A nanobody against the endoribonuclease YoeB

The starting design is a 126-residue nanobody that sits on the bacterial endoribonuclease YoeB mainly through CDR2 and CDR3. No binding measurements lie behind what follows; structures and outcomes alike are predictions.

Target: MRLVSDRSAWDDCTHWQTTDRKVLQRINTLIDAALRDPLDGIGKPEQLKYGAAGAWSRRITEEHRLVYLVDGEDLIILQARYHY

Starting nanobody: QVQLQESGGGLVQAGGSLRLSCAASGRTFSTYTMGWYRQAPGKEREFVATIAYVGLTIYADSVKGRFTISRDNAKNTVYLQMNSLKPEDTAVYYCAALDSSRGFVISTTEEDYDYWGQGTQVTVSS

Folding the sequences together gives this model.
């Protein structure tokens, strides 16, 4: 099983690592929940109607979302900053 | 090429703590995802924890809440803080590195890791 990141989501995590580590801790918590159950759990998971097919969103904060999708046994992180 | 050297293993009583370190050397360490694996006698090597350069982490279920992986990118070092140790944690602990410049952030699959340390023995007595 792998957690894979788009370049954009990688850059978002670099931003949080240097500016606000509590947000990064929240992101890790959401990723752990998504690995257990991609469709349900904390962060008010919501399926996206637009963009990458099968993508889901969970709330990091009011302003920021974790966007991810499942491809086989991979969890792919597409975005970890801003509201799309 | 990356060389990995583990340290901090030893003998500890159940309920105790140990902190493992893995120092990495090489010119391109900063993009590597770092992981810890362990192998008990007569068993297959198993995933313990992994941490990306940017701080994303995954833990094996058996260690969640007891073990914490961290990294100091300035020192090219990854740590495994092991608390509430149990006899079942007895194993050789290996540090491993995965080049994540190709878009992989974290893997729990040992075959994805390119570089391995020699291991450090952790023994937890009851």
């Amino acid at each position: 099983m792998r957690l894979v990141s788009d370049r954009s989501a990688w850059d978002d995590c670099t931003h949080w690592q240097t500016t606000d580590r509590k947000v990064l801790q929240r992101i890790n918590t959401l990723i752990d929940a998504a690995l257990r159950d991609p469709l349900d759990g904390i962060g008010k998971p919501e399926q996206l109607k637009y963009g990458a097919a099968g993508a889901w969103s969970r709330r990091i904060t009011e302003e920021h979302r974790l966007v991810y999708l499942v491809d086989g046994e991979d969890l792919i992180i597409l975005q970890a900053r801003y509201h799309y | 090429q990356v060389q990995l050297q583990e340290s901090g293993g030893g003998l500890v009583q159940a309920g105790g703590s140990l902190r493992l370190s893995c120092a990495a050397s090489g010119r391109t360490f900063s993009t590597y995802t770092m992981g810890w694996y362990r192998q008990a006698p007569g068993k297959e090597r198993e995933f313990v924890a992994t941490i990306a350069y940017v701080g994303l982490t995954i833990y094996a279920d058996s260690v969640k809440g007891r073990f914490t992986i961290s990294r100091d990118n300035a020192k090219n070092t990854v740590y495994l803080q092991m608390n509430s140790l149990k006899p079942e944690d007895t194993a050789v602990y290996y540090c491993a590195a995965l080049d994540s410049s190709r878009g992989f952030v974290i893997s729990t699959t040992e075959e994805d890791y390119d570089y391995w340390g020699q291991g450090t023995q952790v023994t937890v007595s009851s």

Residues are numbered sequentially along each chain, not by an antibody scheme. CDR2 lies across the target's helices, with A52, V54, L56 and I58 covering target W10, C13, T14 and L35, and its backbone hydrogen bonding to target Q17 and N28. CDR3 runs beside the N-terminal strand, where binder I106 pairs with target L3. Framework K64 forms a salt bridge with target D32. Each mutant is compared with its parent, the best design so far.

1. V105Y+I106V changes two CDR3 neighbours. V105 grazes target L3, V4 and W10, while I106 holds L3 through both backbone and side chain. The predicted binding outlook is strongly negative, and the parent stays. No reliable pose emerges. Tyrosine may crowd the strand, or valine may cover target L3 too thinly, but the two effects cannot be separated.

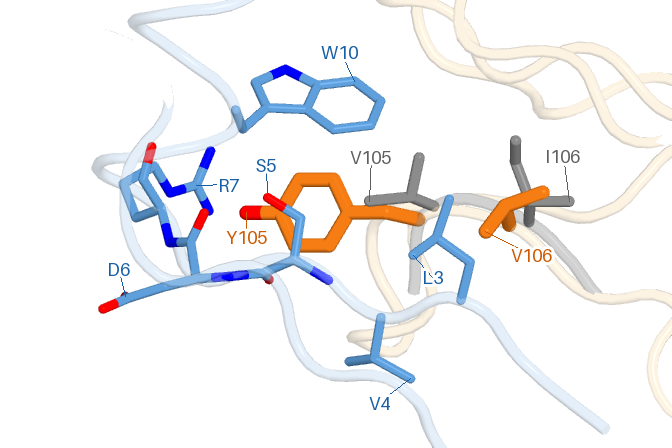
V105Y+I106V laid onto the parent's pose, with old side chains gray, new ones orange, and target residues including L3, V4 and W10 blue. In every panel, a dashed line is a polar contact in that particular model; the discussion ignores those that don't recur across predictions.

2. F104Y adds a hydroxyl to a CDR3 ring that only brushes target V4 and W10. Following this mutation, the modelled complex is about equally stable, so phenylalanine stays. The tyrosine lies against target S5, R7 and W10 and makes a main-chain hydrogen bond with S5. Either ring seems acceptable here, though the added contacts bring no clear advantage.

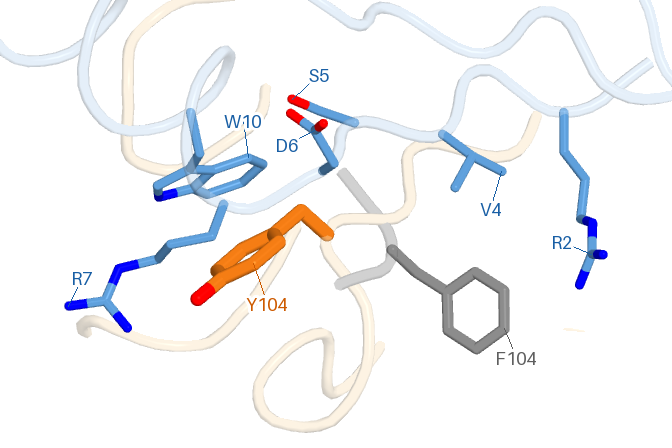
F104Y beside target V4, S5, R7 and W10.

3. A52K+T108I+T109K alters both binding loops. A52 rests on target W10, T108 hydrogen bonds to the backbone of target M1, and T109 just reaches M1. After these mutations, the binder is expected to show a large loss in affinity, and they are dropped. The mutant has no dependable placement. A long, charged lysine may not fit where alanine meets the indole, and isoleucine removes a hydroxyl at 108, but no single cause is isolated.

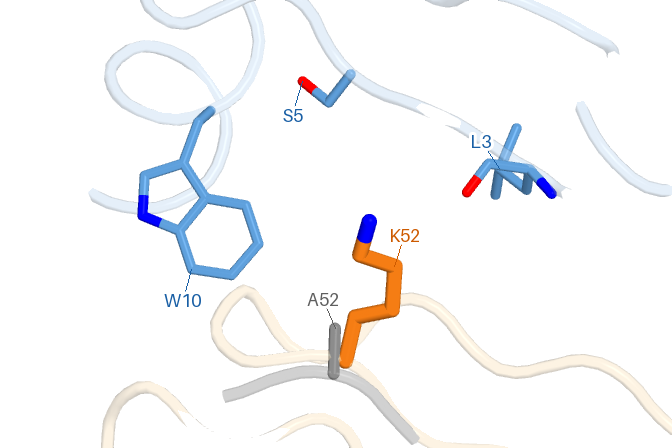
A52K laid onto the parent's pose near target L3, S5 and W10.

4. V105R+E111L replaces the valine that skims target L3, V4 and W10, along with a CDR3 glutamate that has no lasting contact. Where these mutations are made, predicted affinity slips, and the parent is kept. The binding mode becomes uncertain. Arginine could be a poor match for those nonpolar neighbours, although E111L may contribute.

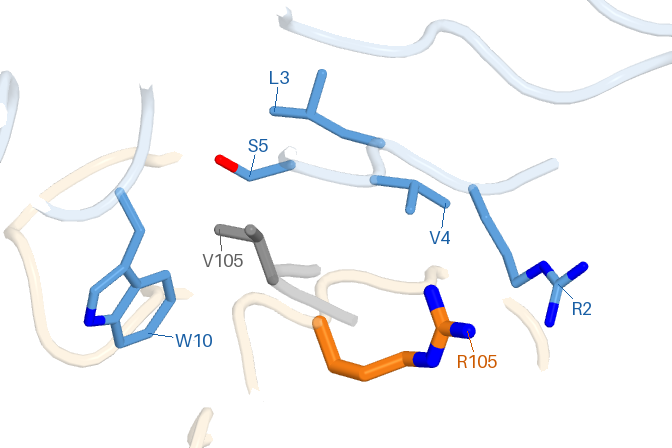
V105R laid onto the parent's pose near target R2, L3, V4 and W10.

5. Y53W+V105R combines the same arginine with a larger ring at CDR2 Y53, whose backbone hydrogen bonds to target Q17. The computed outlook for binding is strongly negative, and neither is kept. Again there is no trustworthy pose. Every mutant that enlarges V105 has fared worse, which suggests limited room beside the strand, though each carries a second mutation.

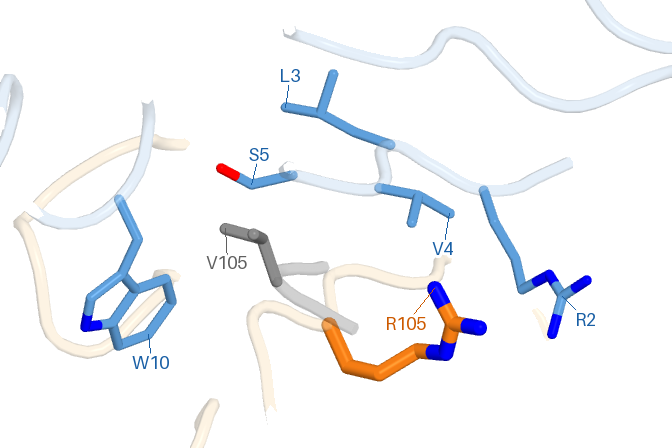
V105R from this mutant, overlaid on the parent's pose beside target R2, L3, V4 and W10.

6. I106L shifts the branch point of the side chain that lies on target L3, at a residue also paired with the L3 backbone. Following I106L, the complex is predicted to be more stable, and this mutant becomes the parent. Leucine keeps both interactions, while binder A52 loses its packing against target W10. The contacts alone do not explain the gain; leucine's shape may simply fit target L3 better.

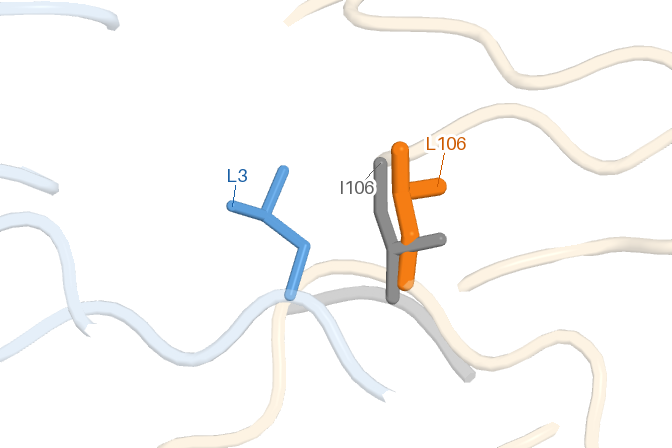
I106L against target L3.

7. R102G+E111K removes one CDR3 charge and reverses another, at positions with no persistent target contact. After these mutations, the binder is expected to show a large gain in affinity, and both are carried forward. Neither new residue settles on the target, but binder V54 gains a backbone hydrogen bond to target Q17, and binder F104 now packs against target L3. The effect looks indirect, perhaps because glycine lets the loop adopt a better conformation, though the lysine may matter too.

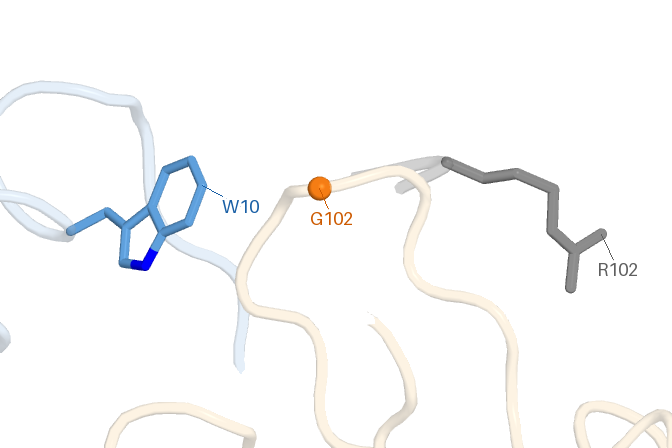
R102G near target W10, with the old binder laid onto the new pose.

8. F104N+T109M replaces a ring that now lies against target L3, S5 and W10, its backbone paired with S5, and a threonine that hydrogen bonds to the backbone of target M1. With these mutations, computed affinity falls steeply, and the parent stands. No convincing pose remains. A small amide probably cannot replace phenylalanine on this largely hydrophobic patch, and methionine lacks threonine's hydroxyl, so either could be responsible.

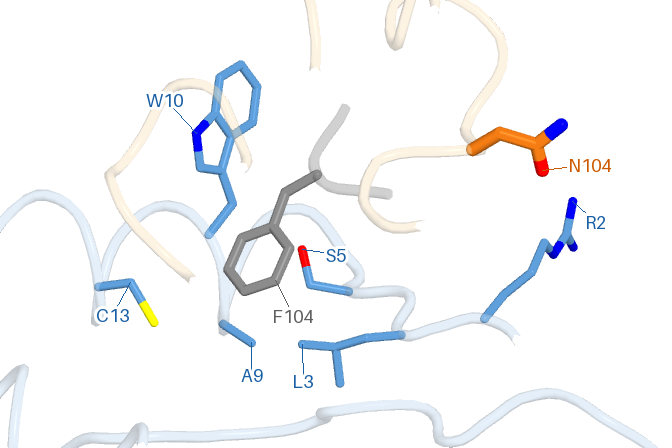
F104N laid onto the parent's pose among target L3, S5, W10 and C13.

9. Y53F+G102R takes the hydroxyl from Y53, whose backbone binds target Q17, and restores arginine at 102, where glycine makes no steady contact. The predicted binding outlook is strongly negative, so both are discarded. F53 keeps the backbone bond and R102 stays unengaged, but binder F104 comes off target L3. That packing arrived with the glycine and leaves with it, which supports a role for 102 in shaping the loop without clearing Y53F.

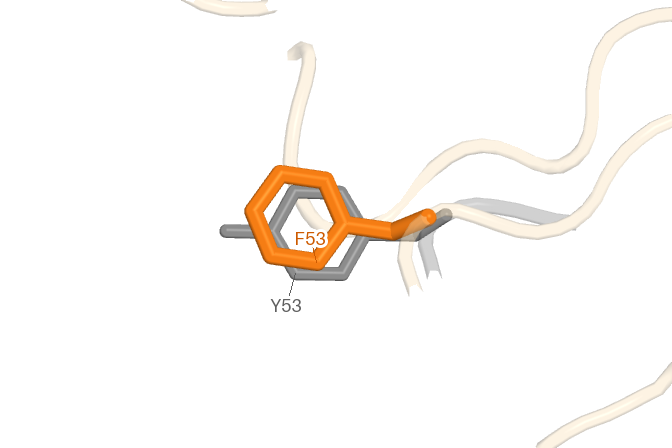
Y53F, with no target residue near enough to be drawn.

10. T31S+L56I+D99R changes a residue in each CDR. Only L56 has a steady hold on the target, against the helix bearing L24, N28 and I31. Following these mutations, the modelled complex is far more stable, and the mutant becomes the parent. I56 keeps those contacts and also reaches target C13, while S31 and R99 make no lasting contact. Isoleucine plausibly fills the space between the helices better, though the other mutations, one a charge reversal, may share the credit.

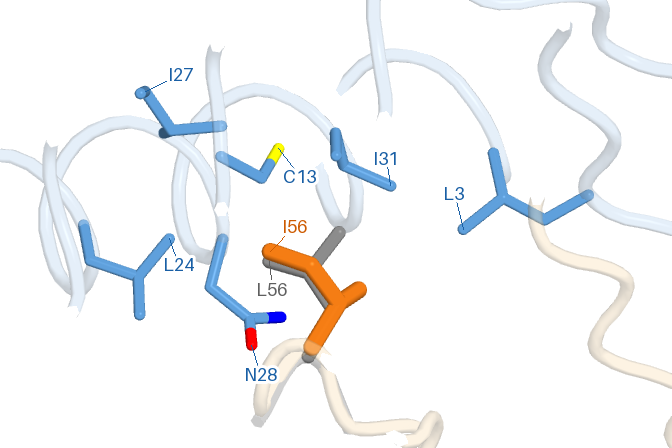
L56I among target C13, L24, I27, N28 and I31.

11. L106I returns isoleucine to the position where leucine pairs with and leans on target L3. After this reversal, the binder is expected to show a large loss in affinity, so leucine stays. Isoleucine makes the same kinds of contact, leaving the difference unexplained at that level. Still, the single swap has now favored leucine in both directions, presumably through finer details of fit.

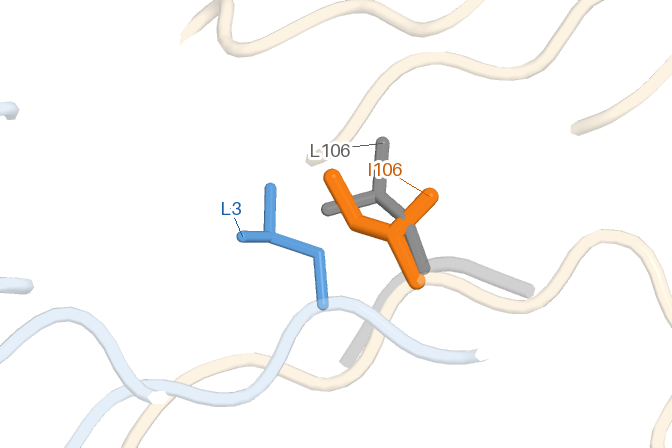
L106I against target L3.

12. I56Q puts an amide in place of the CDR2 side chain nestled among target C13, L24, N28 and I31. Where this mutation is made, predicted affinity drops sharply, and isoleucine is retained. The mutant cannot be placed with confidence. The likely cost is burying a polar group in a mostly hydrophobic site that offers little to replace its hydrogen bonds with water.

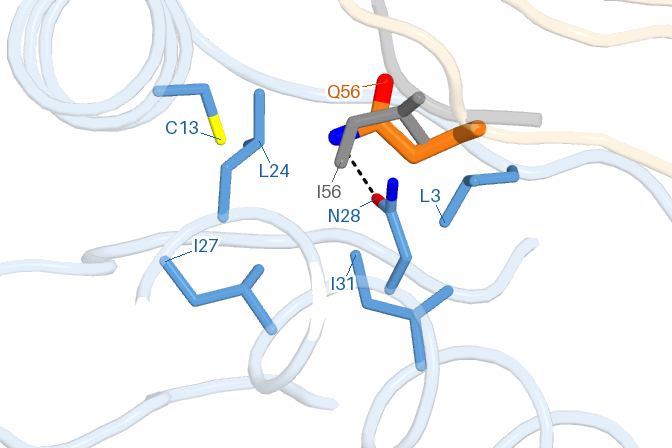
I56Q among target C13, L24, N28 and I31.

13. G103K+L106I+S107N alters the CDR3 stretch along the strand. G103 lightly touches target S5, D6, R7 and W10, L106 pairs with target L3, and S107 rests against target R2. The computed binding outlook is strongly negative, and the parent is unchanged. No well-defined pose is found. L106I is already unfavorable alone, so any crowding from the lysine or asparagine remains conjecture.

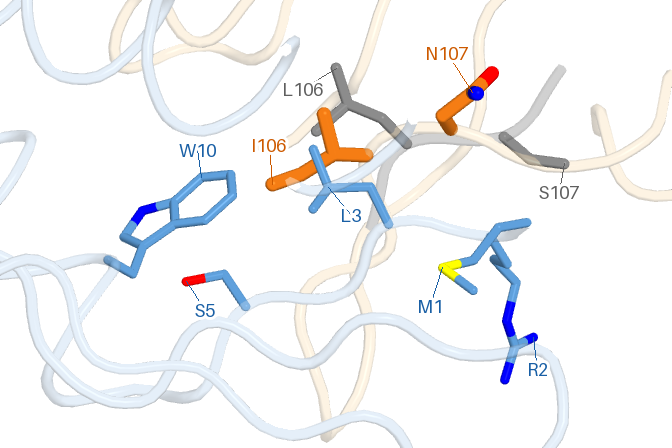
L106I+S107N beside target M1, R2 and L3.

14. I56L+L106I restores the starting residues at two hydrophobic positions, one facing target C13, L24, N28 and I31, the other target L3. Following the exchange, the complex is predicted to be far less stable, and it is not kept. L56 no longer reaches target C13, I106 keeps its hold on target L3, and binder V105 loses its packing with target V4. This fits a preference for isoleucine at 56, but L106I could account for the result by itself.

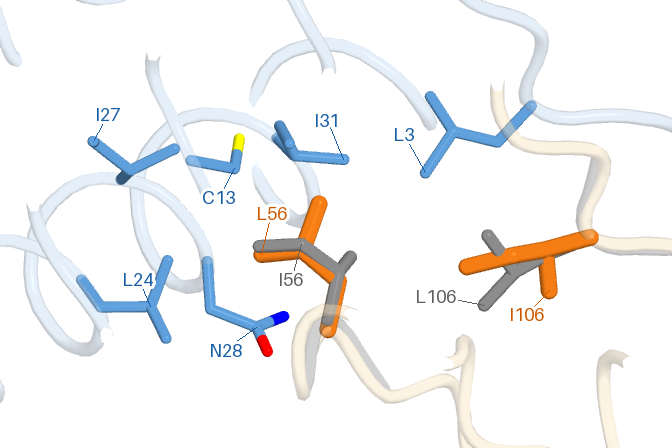
I56L+L106I with target L3, C13, L24, N28 and I31.

15. G102L adds a bulky side chain to the glycine, which in the current parent makes a main-chain hydrogen bond with target R7. After G102L, the binder is expected to show a large loss in affinity, and glycine stays. Leucine merely grazes target D6 and R7. CDR2 is affected too: V54 loses its bond to target Q17, and I56 leaves target L24 and N28. A new hydrogen bond from binder G55 to target N28 and a salt bridge from binder K64 to target D32 do not compensate. Glycine probably permits a backbone shape that lets both loops seat together.

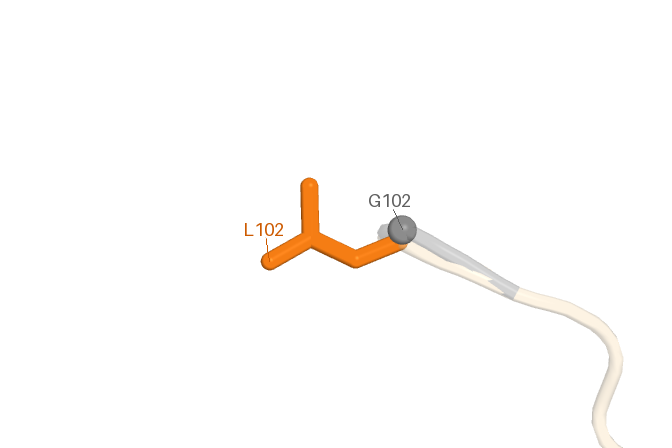
G102L, with no target residue close enough to appear.

16. G102R+L106I+D112S changes the residues paired with target R7 and L3, plus an aspartate at the fringe of target R2. Where these mutations are made, modelled affinity falls a long way, and the parent remains. There is no reliable pose to inspect. Losing glycine at 102 and leucine at 106 has each been costly alone, so they are the likely causes, and the effect of D112S is unknown.

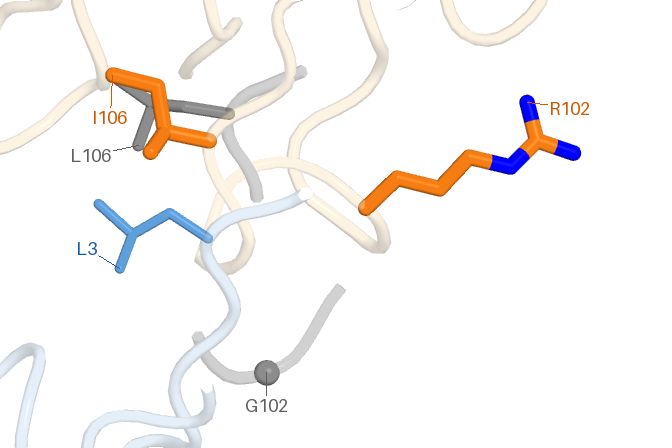
L106I+G102R laid onto the parent's pose near target L3.

The best design overall is mutant 10, which carries T31S+L56I+D99R+R102G+I106L+E111K. It has a confidently modelled interface and is predicted to bind far better than the start.

Final nanobody: QVQLQESGGGLVQAGGSLRLSCAASGRTFSSYTMGWYRQAPGKEREFVATIAYVGITIYADSVKGRFTISRDNAKNTVYLQMNSLKPEDTAVYYCAALRSSGGFVLSTTEKDYDYWGQGTQVTVSS

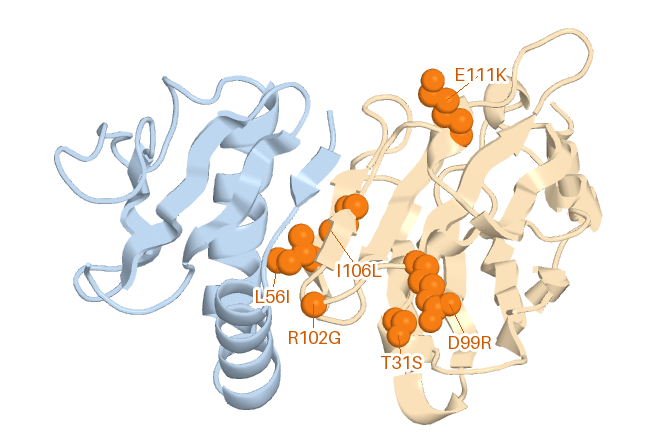
The final complex, with the target pale blue, the binder pale orange, and side chains that differ from the start as orange spheres.

Against this face of YoeB, the predictions favor backbone pairing along the N-terminal segment, backed by closely fitted hydrophobic side chains. Binder G102, F104 and L106 pair with target R7, S5 and L3, respectively. Position 102 does best as glycine, 104 accepts phenylalanine or tyrosine in the one comparison made, and 106 clearly prefers leucine to isoleucine. Between them, a small valine at 105 covers target V4.

On the helices, the predictions favor a branched hydrophobic residue at binder 56, probably isoleucine, spanning target C13, L24, N28 and I31. Around it, binder Y53 and V54 cover target W10, binder V54 and T57 hydrogen bond to target Q17 and N28, and binder I58 meets target L35. Framework D61 adds a salt bridge to target R36. The clearest things to avoid are a polar side chain at 56, a bulky one at 102 and isoleucine at 106. Lysine at 52, a small polar residue at 104 and large residues at 105 also look unfavorable, though that evidence comes only from combined mutations.